# Shaping a minibinder against a ubiquitin-like protease domain

Our target is a ubiquitin-like protease family profile domain-containing protein from Neoptera, possibly just one domain of it. The site consists mostly of loops, and we approach it with a helical minibinder of 78 residues. Every structure and every effect on binding here comes from a model's predictions, with nothing measured.

Target sequence: MNELPQRPLTETDLLKYVKKWNIRGFRGIFSRDTLPKVIHKNEKGIINLDDSSGQGTHWVAYSKRNKLVKYFDSYGDLRPPIEVEMYLSSNRGVIQYNYKRYQHMNSVNCGHLCLLFLKGEIE

Starting binder: SSAEEAARHNRSYDLNILLPQYVGRGTGEEIDRFLASLSRSDLELFAEAFEKQRGKVEPEFQERYDDVYRRFLRRKNQ

This is the structural model for those sequences.
Amino acid sequence: MNELPQRPLTETDLLKYVKKWNIRGFRGIFSRDTLPKVIHKNEKGIINLDDSSGQGTHWVAYSKRNKLVKYFDSYGDLRPPIEVEMYLSSNRGVIQYNYKRYQHMNSVNCGHLCLLFLKGEIE
Amino acid sequence: SSAEEAARHNRSYDLNILLPQYVGRGTGEEIDRFLASLSRSDLELFAEAFEKQRGKVEPEFQERYDDVYRRFLRRKNQ
Repeated sequence: MNELPQRPLTETDLLKYVKKWNIRGFRGIFSRDTLPKVIHKNEKGIINLDDSSGQGTHWVAYSKRNKLVKYFDSYGDLRPPIEVEMYLSSNRGVIQYNYKRYQHMNSVNCGHLCLLFLKGEIE
Repeated sequence: SSAEEAARHNRSYDLNILLPQYVGRGTGEEIDRFLASLSRSDLELFAEAFEKQRGKVEPEFQERYDDVYRRFLRRKNQ
């Protein structure tokens, strides 16, 4: 928490902390067009949902255990792009979306919140 | 078509992410430039994004939200 950079996180930052915090079951960081075909039975990951507008990168995270896929978007209560939904449900999974809004409109901490979600500190 | 439906859904997602970013960090000039770039179908989707946020905006951002919304309405009515 206190050790995370006070700036938007890069992919390199995210991988560093996934490794440092020993987040088990982590498969990788994907973009909308680099998702694998089928999600594993137990898998965690981070997805870059940047729309290329130049306003910044938006990171989301997921944690699958058996048939339950917890999906985390720090803005909350949003269905992700279709290709993401198809991937997350590709192995008999049922997606549970987060309801709570965690990201302040003035903040750039979506990557930070993804790491906290994967660590199990927020839902 | 199914492809058109997927594209519309994905565009709606993008606009739902951009709205809080502009409210939180956008300058008036950046907001107006962005709004000018939106197609008529995009404007319809962005209207839905504003509606989704109605009543849910943090008090400290309400004034900025209202400003962005007023700019949106001016663009939509052009």

The binder's first helix runs from target Pro81 and Ile82, past Tyr75, to Met105, while its third and fourth helices approach target residues 77 and 101–106. Mutations always refer to the binder, and each trial modifies the running best, initially the starting design.

## Trial 1

With p.Gln21Arg + p.Gln53Phe, predicted binding is about the same. Arg21 rests against target Gly56, while Phe53 exchanges a hydrogen bond to target Arg101 for contact with Tyr75 and Met105. Other packing slips away, so gains and losses may cancel. We keep the starting design.

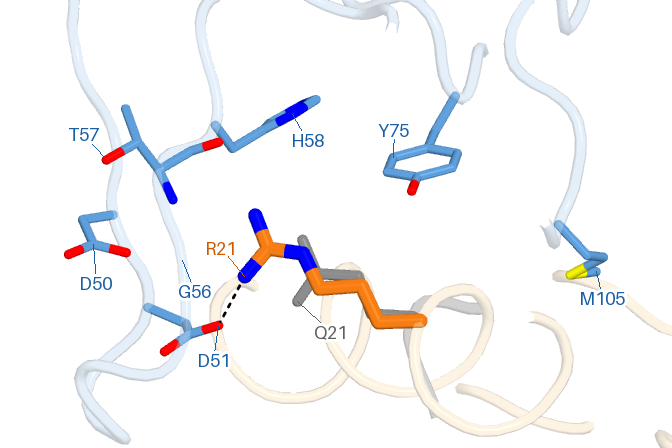
Mutation p.Gln21Arg near target Gly56 and Tyr75, with the old side chain gray, the new one orange and target residues blue. In every panel, a dashed line is a polar contact in that particular model; the text counts only contacts that most of the models share.

## Trial 2

Next, p.His9Tyr + p.Gly24Leu + p.Val57Met is much less likely to bind, by the model, which cannot place it reliably. In the running best, His9 lies against target Arg79, Pro81 and Ile82 and hydrogen-bonds to Pro80's backbone. Binder positions 24 and 57 adjoin target Met105. All three side chains grow, so crowding is plausible.

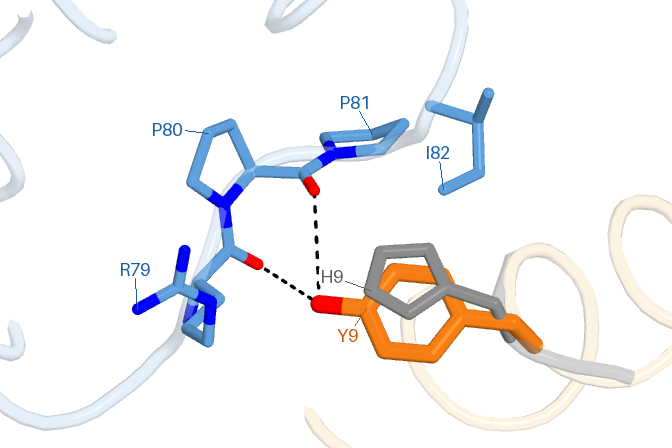
Mutation p.His9Tyr beside target Arg79, Pro80, Pro81 and Ile82.

## Trial 3

The combination p.Ala6Phe + p.Tyr13Leu + p.Arg25Tyr is expected to hurt badly. No dependable complex emerges. Tyr13 normally nestles among target Leu49, Leu78, Pro80 and Pro81, hydrogen-bonding to Asp73. Leucine lacks both ring and hydroxyl, though changing Ala6 beside target Ile82, or Arg25 beside Val108, could also matter.

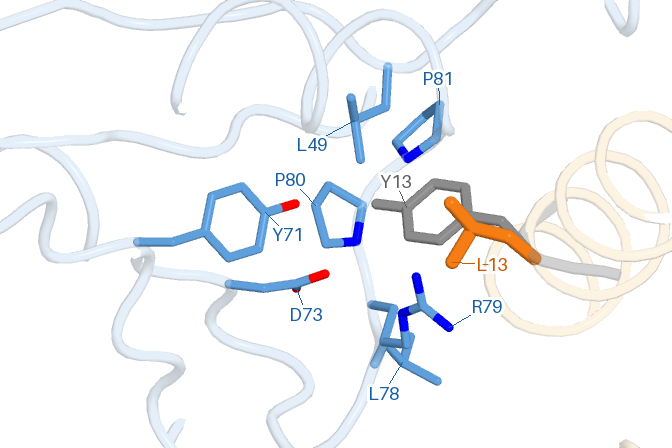
Mutation p.Tyr13Leu among target Leu49, Asp73, Leu78 and Pro81.

## Trial 4

For p.Asn10Ile + p.Gln53Val, predicted binding is far weaker. The binder's placement becomes uncertain. Asn10 hydrogen-bonds to target Glu83 and the Ile82 backbone, and Gln53 to target Arg101. Neither hydrocarbon replacement can supply such bonds.

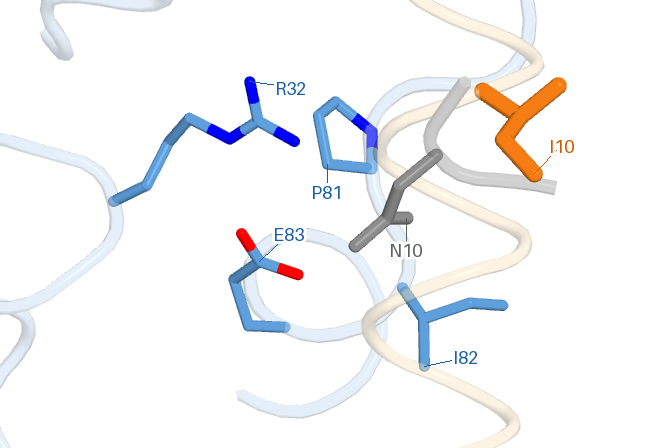
Mutation p.Asn10Ile, overlaid on the earlier pose, near target Pro81, Ile82 and Glu83.

## Trial 5

When we try p.Pro20Trp + p.Gly24Gln, the modelled interaction gets weaker. Trp20 retains proline's contact with target Tyr75 but loses Met105. Gln24 gains hydrogen bonds to the target backbone at Met105 and Ser107, while binder Arg25 loses its own to Ser107. New bonds alone evidently do not guarantee a gain.

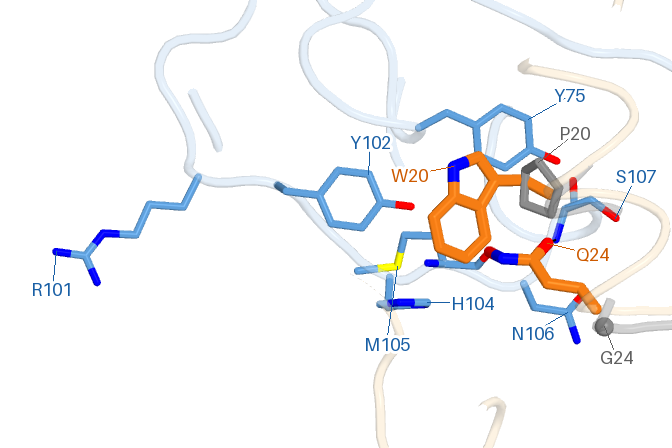
Mutations p.Pro20Trp + p.Gly24Gln near target Tyr75, Met105 and Ser107.

## Trial 6

The variant p.Ala6Met + p.Asp14Phe + p.Phe61Ser is far inferior by the score. Without a trustworthy pose, we can only reason from the old contacts. The mutations add bulk beside target Ile82, eliminate Asp14's salt bridge with target Arg32, and remove the ring covering target residues 104–106.

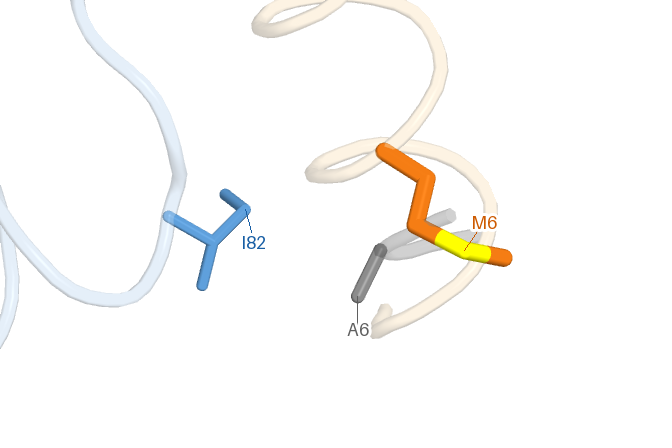
Mutation p.Ala6Met, overlaid on the earlier pose, beside target Ile82.

## Trial 7

Now p.Asn10Glu + p.Val23Ile + p.Glu58Phe makes predicted binding much weaker. The model settles on no convincing arrangement. Glu10 would bring negative charge near target Glu83, Ile23 enlarges a side chain touching target Met105, and Phe58 cannot preserve the salt bridge to target Arg101.

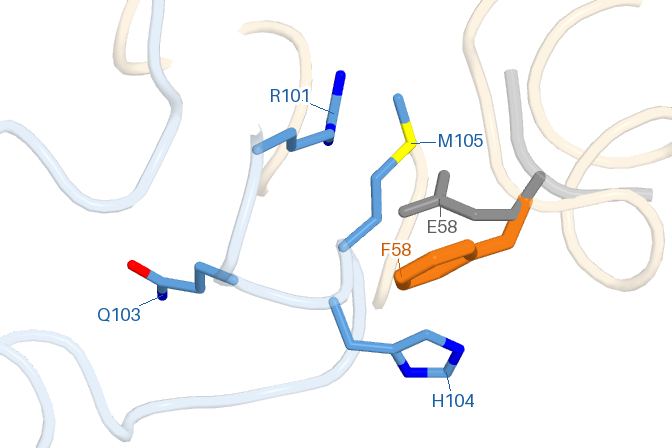
Mutation p.Glu58Phe, overlaid on the earlier pose, near target Arg101, His104 and Met105.

## Trial 8

With p.Asn10Phe + p.Pro20Val + p.Arg25Gln, the design is far less likely to bind, by the model. Its position is again unresolved. Losing Asn10's hydrogen-bonding amide is a recurring suspect, but the side chains facing target Tyr75 and Val108 change too.

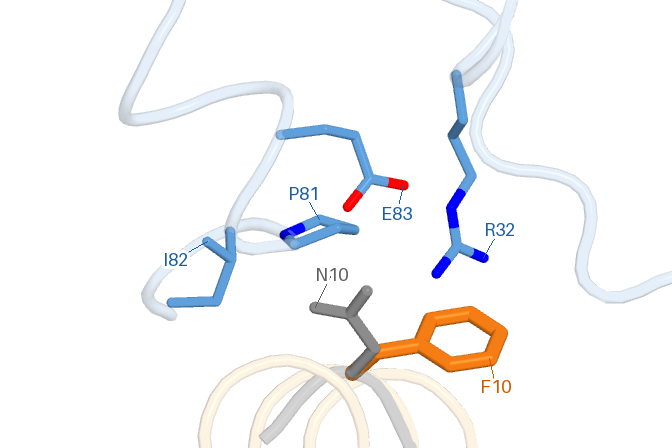
Mutation p.Asn10Phe, overlaid on the earlier pose, near target Pro81, Ile82 and Glu83.

## Trial 9

The pair p.Gly24Ser + p.Lys56Arg is expected to help. Ser24 hydrogen-bonds to target Ser107, while binder Arg25 loses its bond to that residue's backbone. Position 56 shifts from grazing target Asp77 to grazing Arg101. These modest changes do not clearly explain the gain. Both mutations enter the running best.

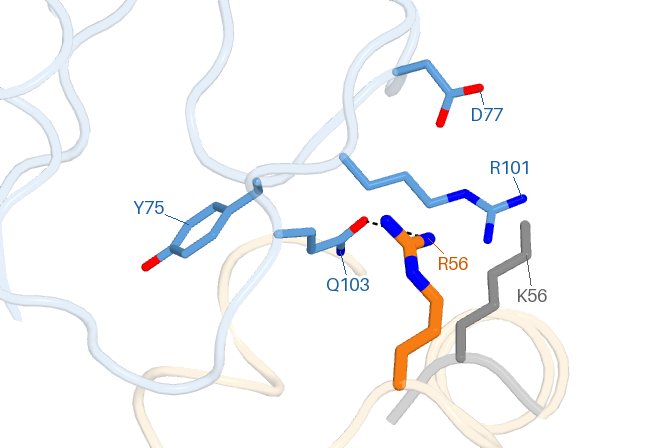
Mutation p.Lys56Arg near target Tyr75, Asp77 and Arg101.

## Trial 10

After p.Pro20Asn + p.Ser24Gly + p.Arg71Lys, the modelled interaction gets stronger. Asn20 keeps contact with target Tyr75 and Met105 and adds a hydrogen bond to Arg101, which proline's side chain cannot make. With glycine restored, binder Arg25 regains its bond to target Ser107's backbone. Binder position 71 makes no lasting target contact. This becomes the running best, so Ser24 is dispensable here.

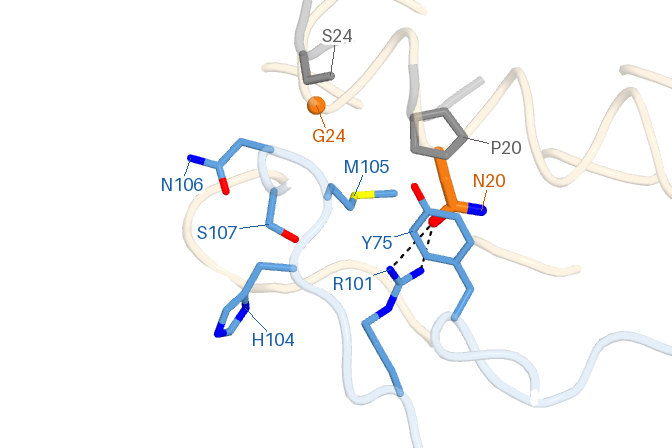
Mutations p.Pro20Asn + p.Ser24Gly near target Tyr75, Arg101, Met105 and Ser107.

## Trial 11

Predicted binding is far weaker for p.Asn10Tyr + p.Tyr13His. No reliable pose remains. Both positions touch target Pro81. Tyrosine may be too bulky to reproduce Asn10's bonds, and histidine may be too short to reach target Asp73.

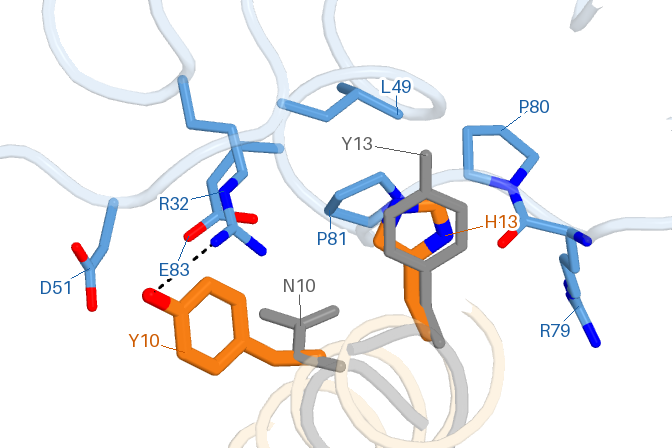
Mutations p.Asn10Tyr + p.Tyr13His near target Leu49, Pro81 and Glu83.

## Trial 12

The set p.Asp14Asn + p.Arg25Gln + p.Arg56Asn is expected to hurt greatly. Position 14's salt bridge with target Arg32 becomes a hydrogen bond, and Gln25 only skims target residues 106–108. In the running best, Arg56 now hydrogen-bonds to the target backbone at Tyr75 and Tyr99. The shorter Asn56 merely leans on target Arg101, suggesting that reach matters.

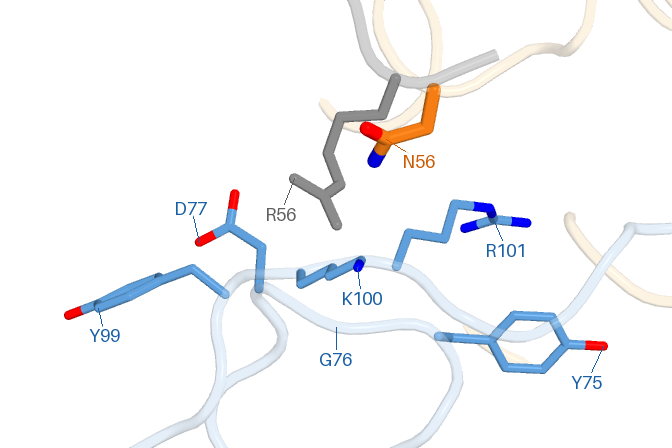
Mutation p.Arg56Asn near target Tyr75, Tyr99 and Arg101.

## Trial 13

With p.Arg25Glu + p.Gln53Pro + p.Phe61Tyr, the modelled interaction gets much weaker. Glu25 gives up arginine's hold on target residues 106–108. Pro53 loses the hydrogen bond to target Arg101 and may distort the third helix. Tyr61 preserves contact with target Met105 and Asn106, but farther away, binder Tyr13 loses its bond to target Asp73.

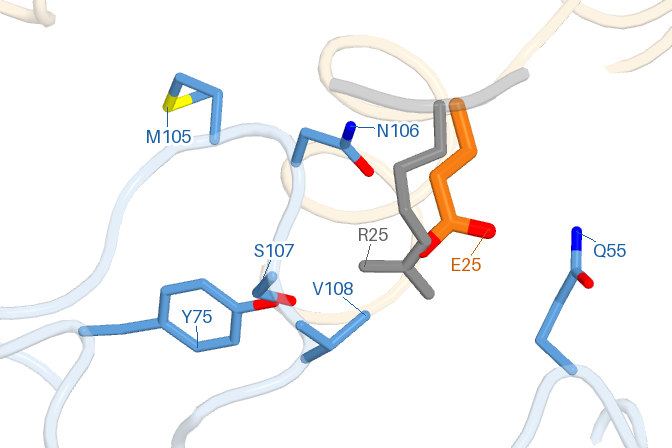
Mutation p.Arg25Glu near target Asn106, Ser107 and Val108.

## Trial 14

The variant p.Leu18Lys + p.Gln53Asn + p.Gln62Arg is superior by the score. Neither Lys18 nor Arg62 touches the target consistently, and Asn53 only brushes target Arg101, losing glutamine's hydrogen bond. Binder Lys52 also loses its salt bridge to target Asp77.

The gains lie elsewhere: binder His9 bonds to target Arg79's backbone, Asn10 meets target Ile82, and Tyr13 bonds to target Tyr71. The first helix may sit better, though the contacts do not reveal why. All three mutations join the running best.

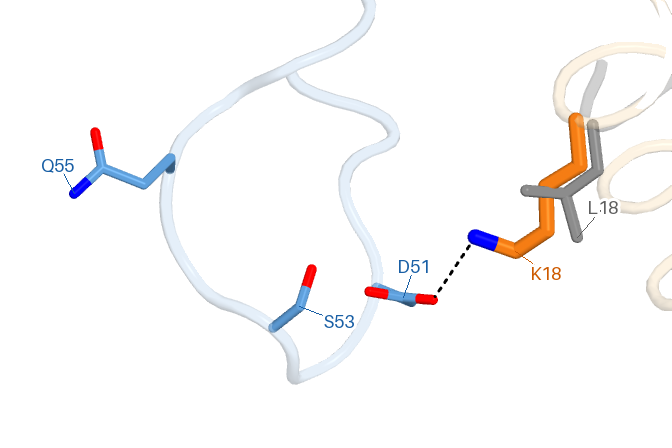
Mutation p.Leu18Lys near target Asp51, Ser53 and Gln55.

## Trial 15

Next, p.Asn20Ile + p.Glu58Phe + p.Tyr65Ala is much less likely to bind, by the model. Ile20 and Phe58 both touch target Met105, but they forfeit hydrogen bonds to Arg101 and the Met105 backbone, respectively. Ala65 loses tyrosine's contact with target Met105, and binder Tyr13 loses its bonds to target Tyr71 and Asp73. Nonpolar contact seems a poor substitute here.

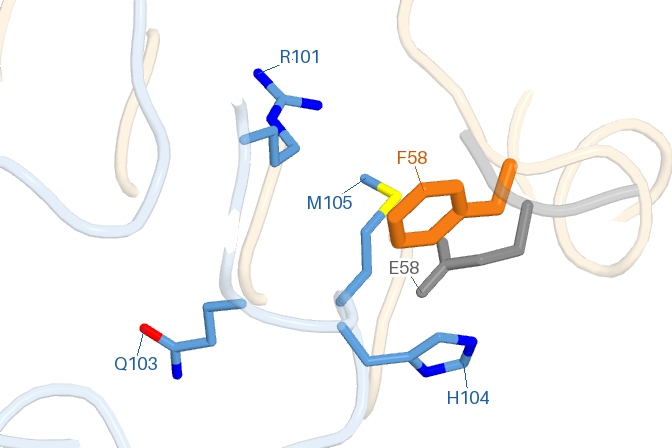
Mutation p.Glu58Phe near target Arg101, His104 and Met105.

## Trial 16

For p.Asn20Pro + p.Phe46Leu + p.Arg56Lys, predicted binding is much weaker. Pro20 drops the hydrogen bond to target Arg101. Lys56 forms a salt bridge with target Asp77 but abandons arginine's bonds to Tyr75 and Tyr99, so positive charge alone may not suffice. Position 46 lies off the interface, although shrinking it could disturb the binder's fold.

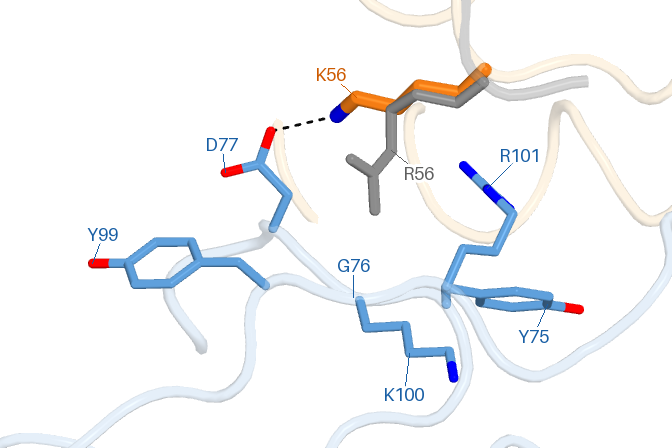
Mutation p.Arg56Lys near target Tyr75, Asp77 and Tyr99.

## Trial 17

The combination p.Arg25Leu + p.Val57Ala + p.Glu58Ser is far inferior by the score. Leu25 loses target Val108 and scarcely reaches Asn106, while Ala57 and Ser58 both let go of target Met105. Binder Tyr13 again loses its bonds to target Tyr71 and Asp73. Shorter side chains appear to loosen the whole fit.

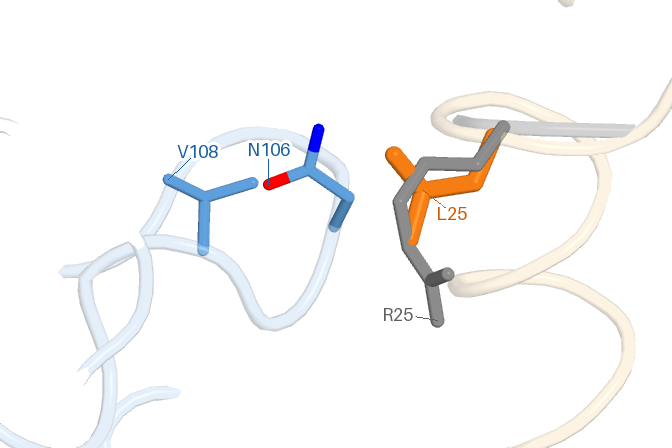
Mutation p.Arg25Leu near target Asn106 and Val108, with the old binder overlaid on the new pose.

## The resulting design

The overall best comes from trial 14 and carries p.Leu18Lys + p.Pro20Asn + p.Gln53Asn + p.Lys56Arg + p.Gln62Arg + p.Arg71Lys. Its predicted binding is far stronger than the starting design's, and the model is confident of the interface.

Its sequence: SSAEEAARHNRSYDLNIKLNQYVGRGTGEEIDRFLASLSRSDLELFAEAFEKNRGRVEPEFRERYDDVYRKFLRRKNQ

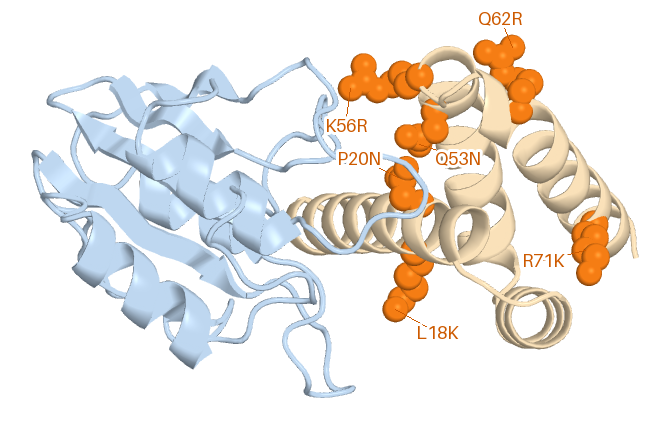
The final complex, with the target pale blue, the binder pale orange and side chains that differ from the start as orange spheres.

## What this target wants

Because mutations arrive in groups, individual preferences remain inferences. Around target residues 78–83, the predictions favor side chains that both fit snugly and hydrogen-bond: binder His9, Asn10 and Tyr13, whose hydroxyl reaches target Tyr71 and Asp73. Every variant replacing one of these, or enlarging Ala6, loses a reliable pose.

Centrally, the predictions favor a small amide at binder position 20, facing target Arg101, and arginine at 56, long enough to bond with target Tyr75 and Tyr99. Binder Asn16 and Ile17 cover target Leu78 and Tyr75.

Around target Met105, they favor nonpolar and aromatic cover from binder Val23, Val57, Phe61 and Tyr65, with Glu58 bonding to the target backbone. Binder position 24 appears best kept small, and 25 as arginine, lying along target Asn106 and Val108.

The predictions argue against trading these hydrogen bonds for hydrophobic bulk, shortening the arginines at 25 and 56, or pursuing a salt bridge to target Asp77 at the expense of the surrounding fit.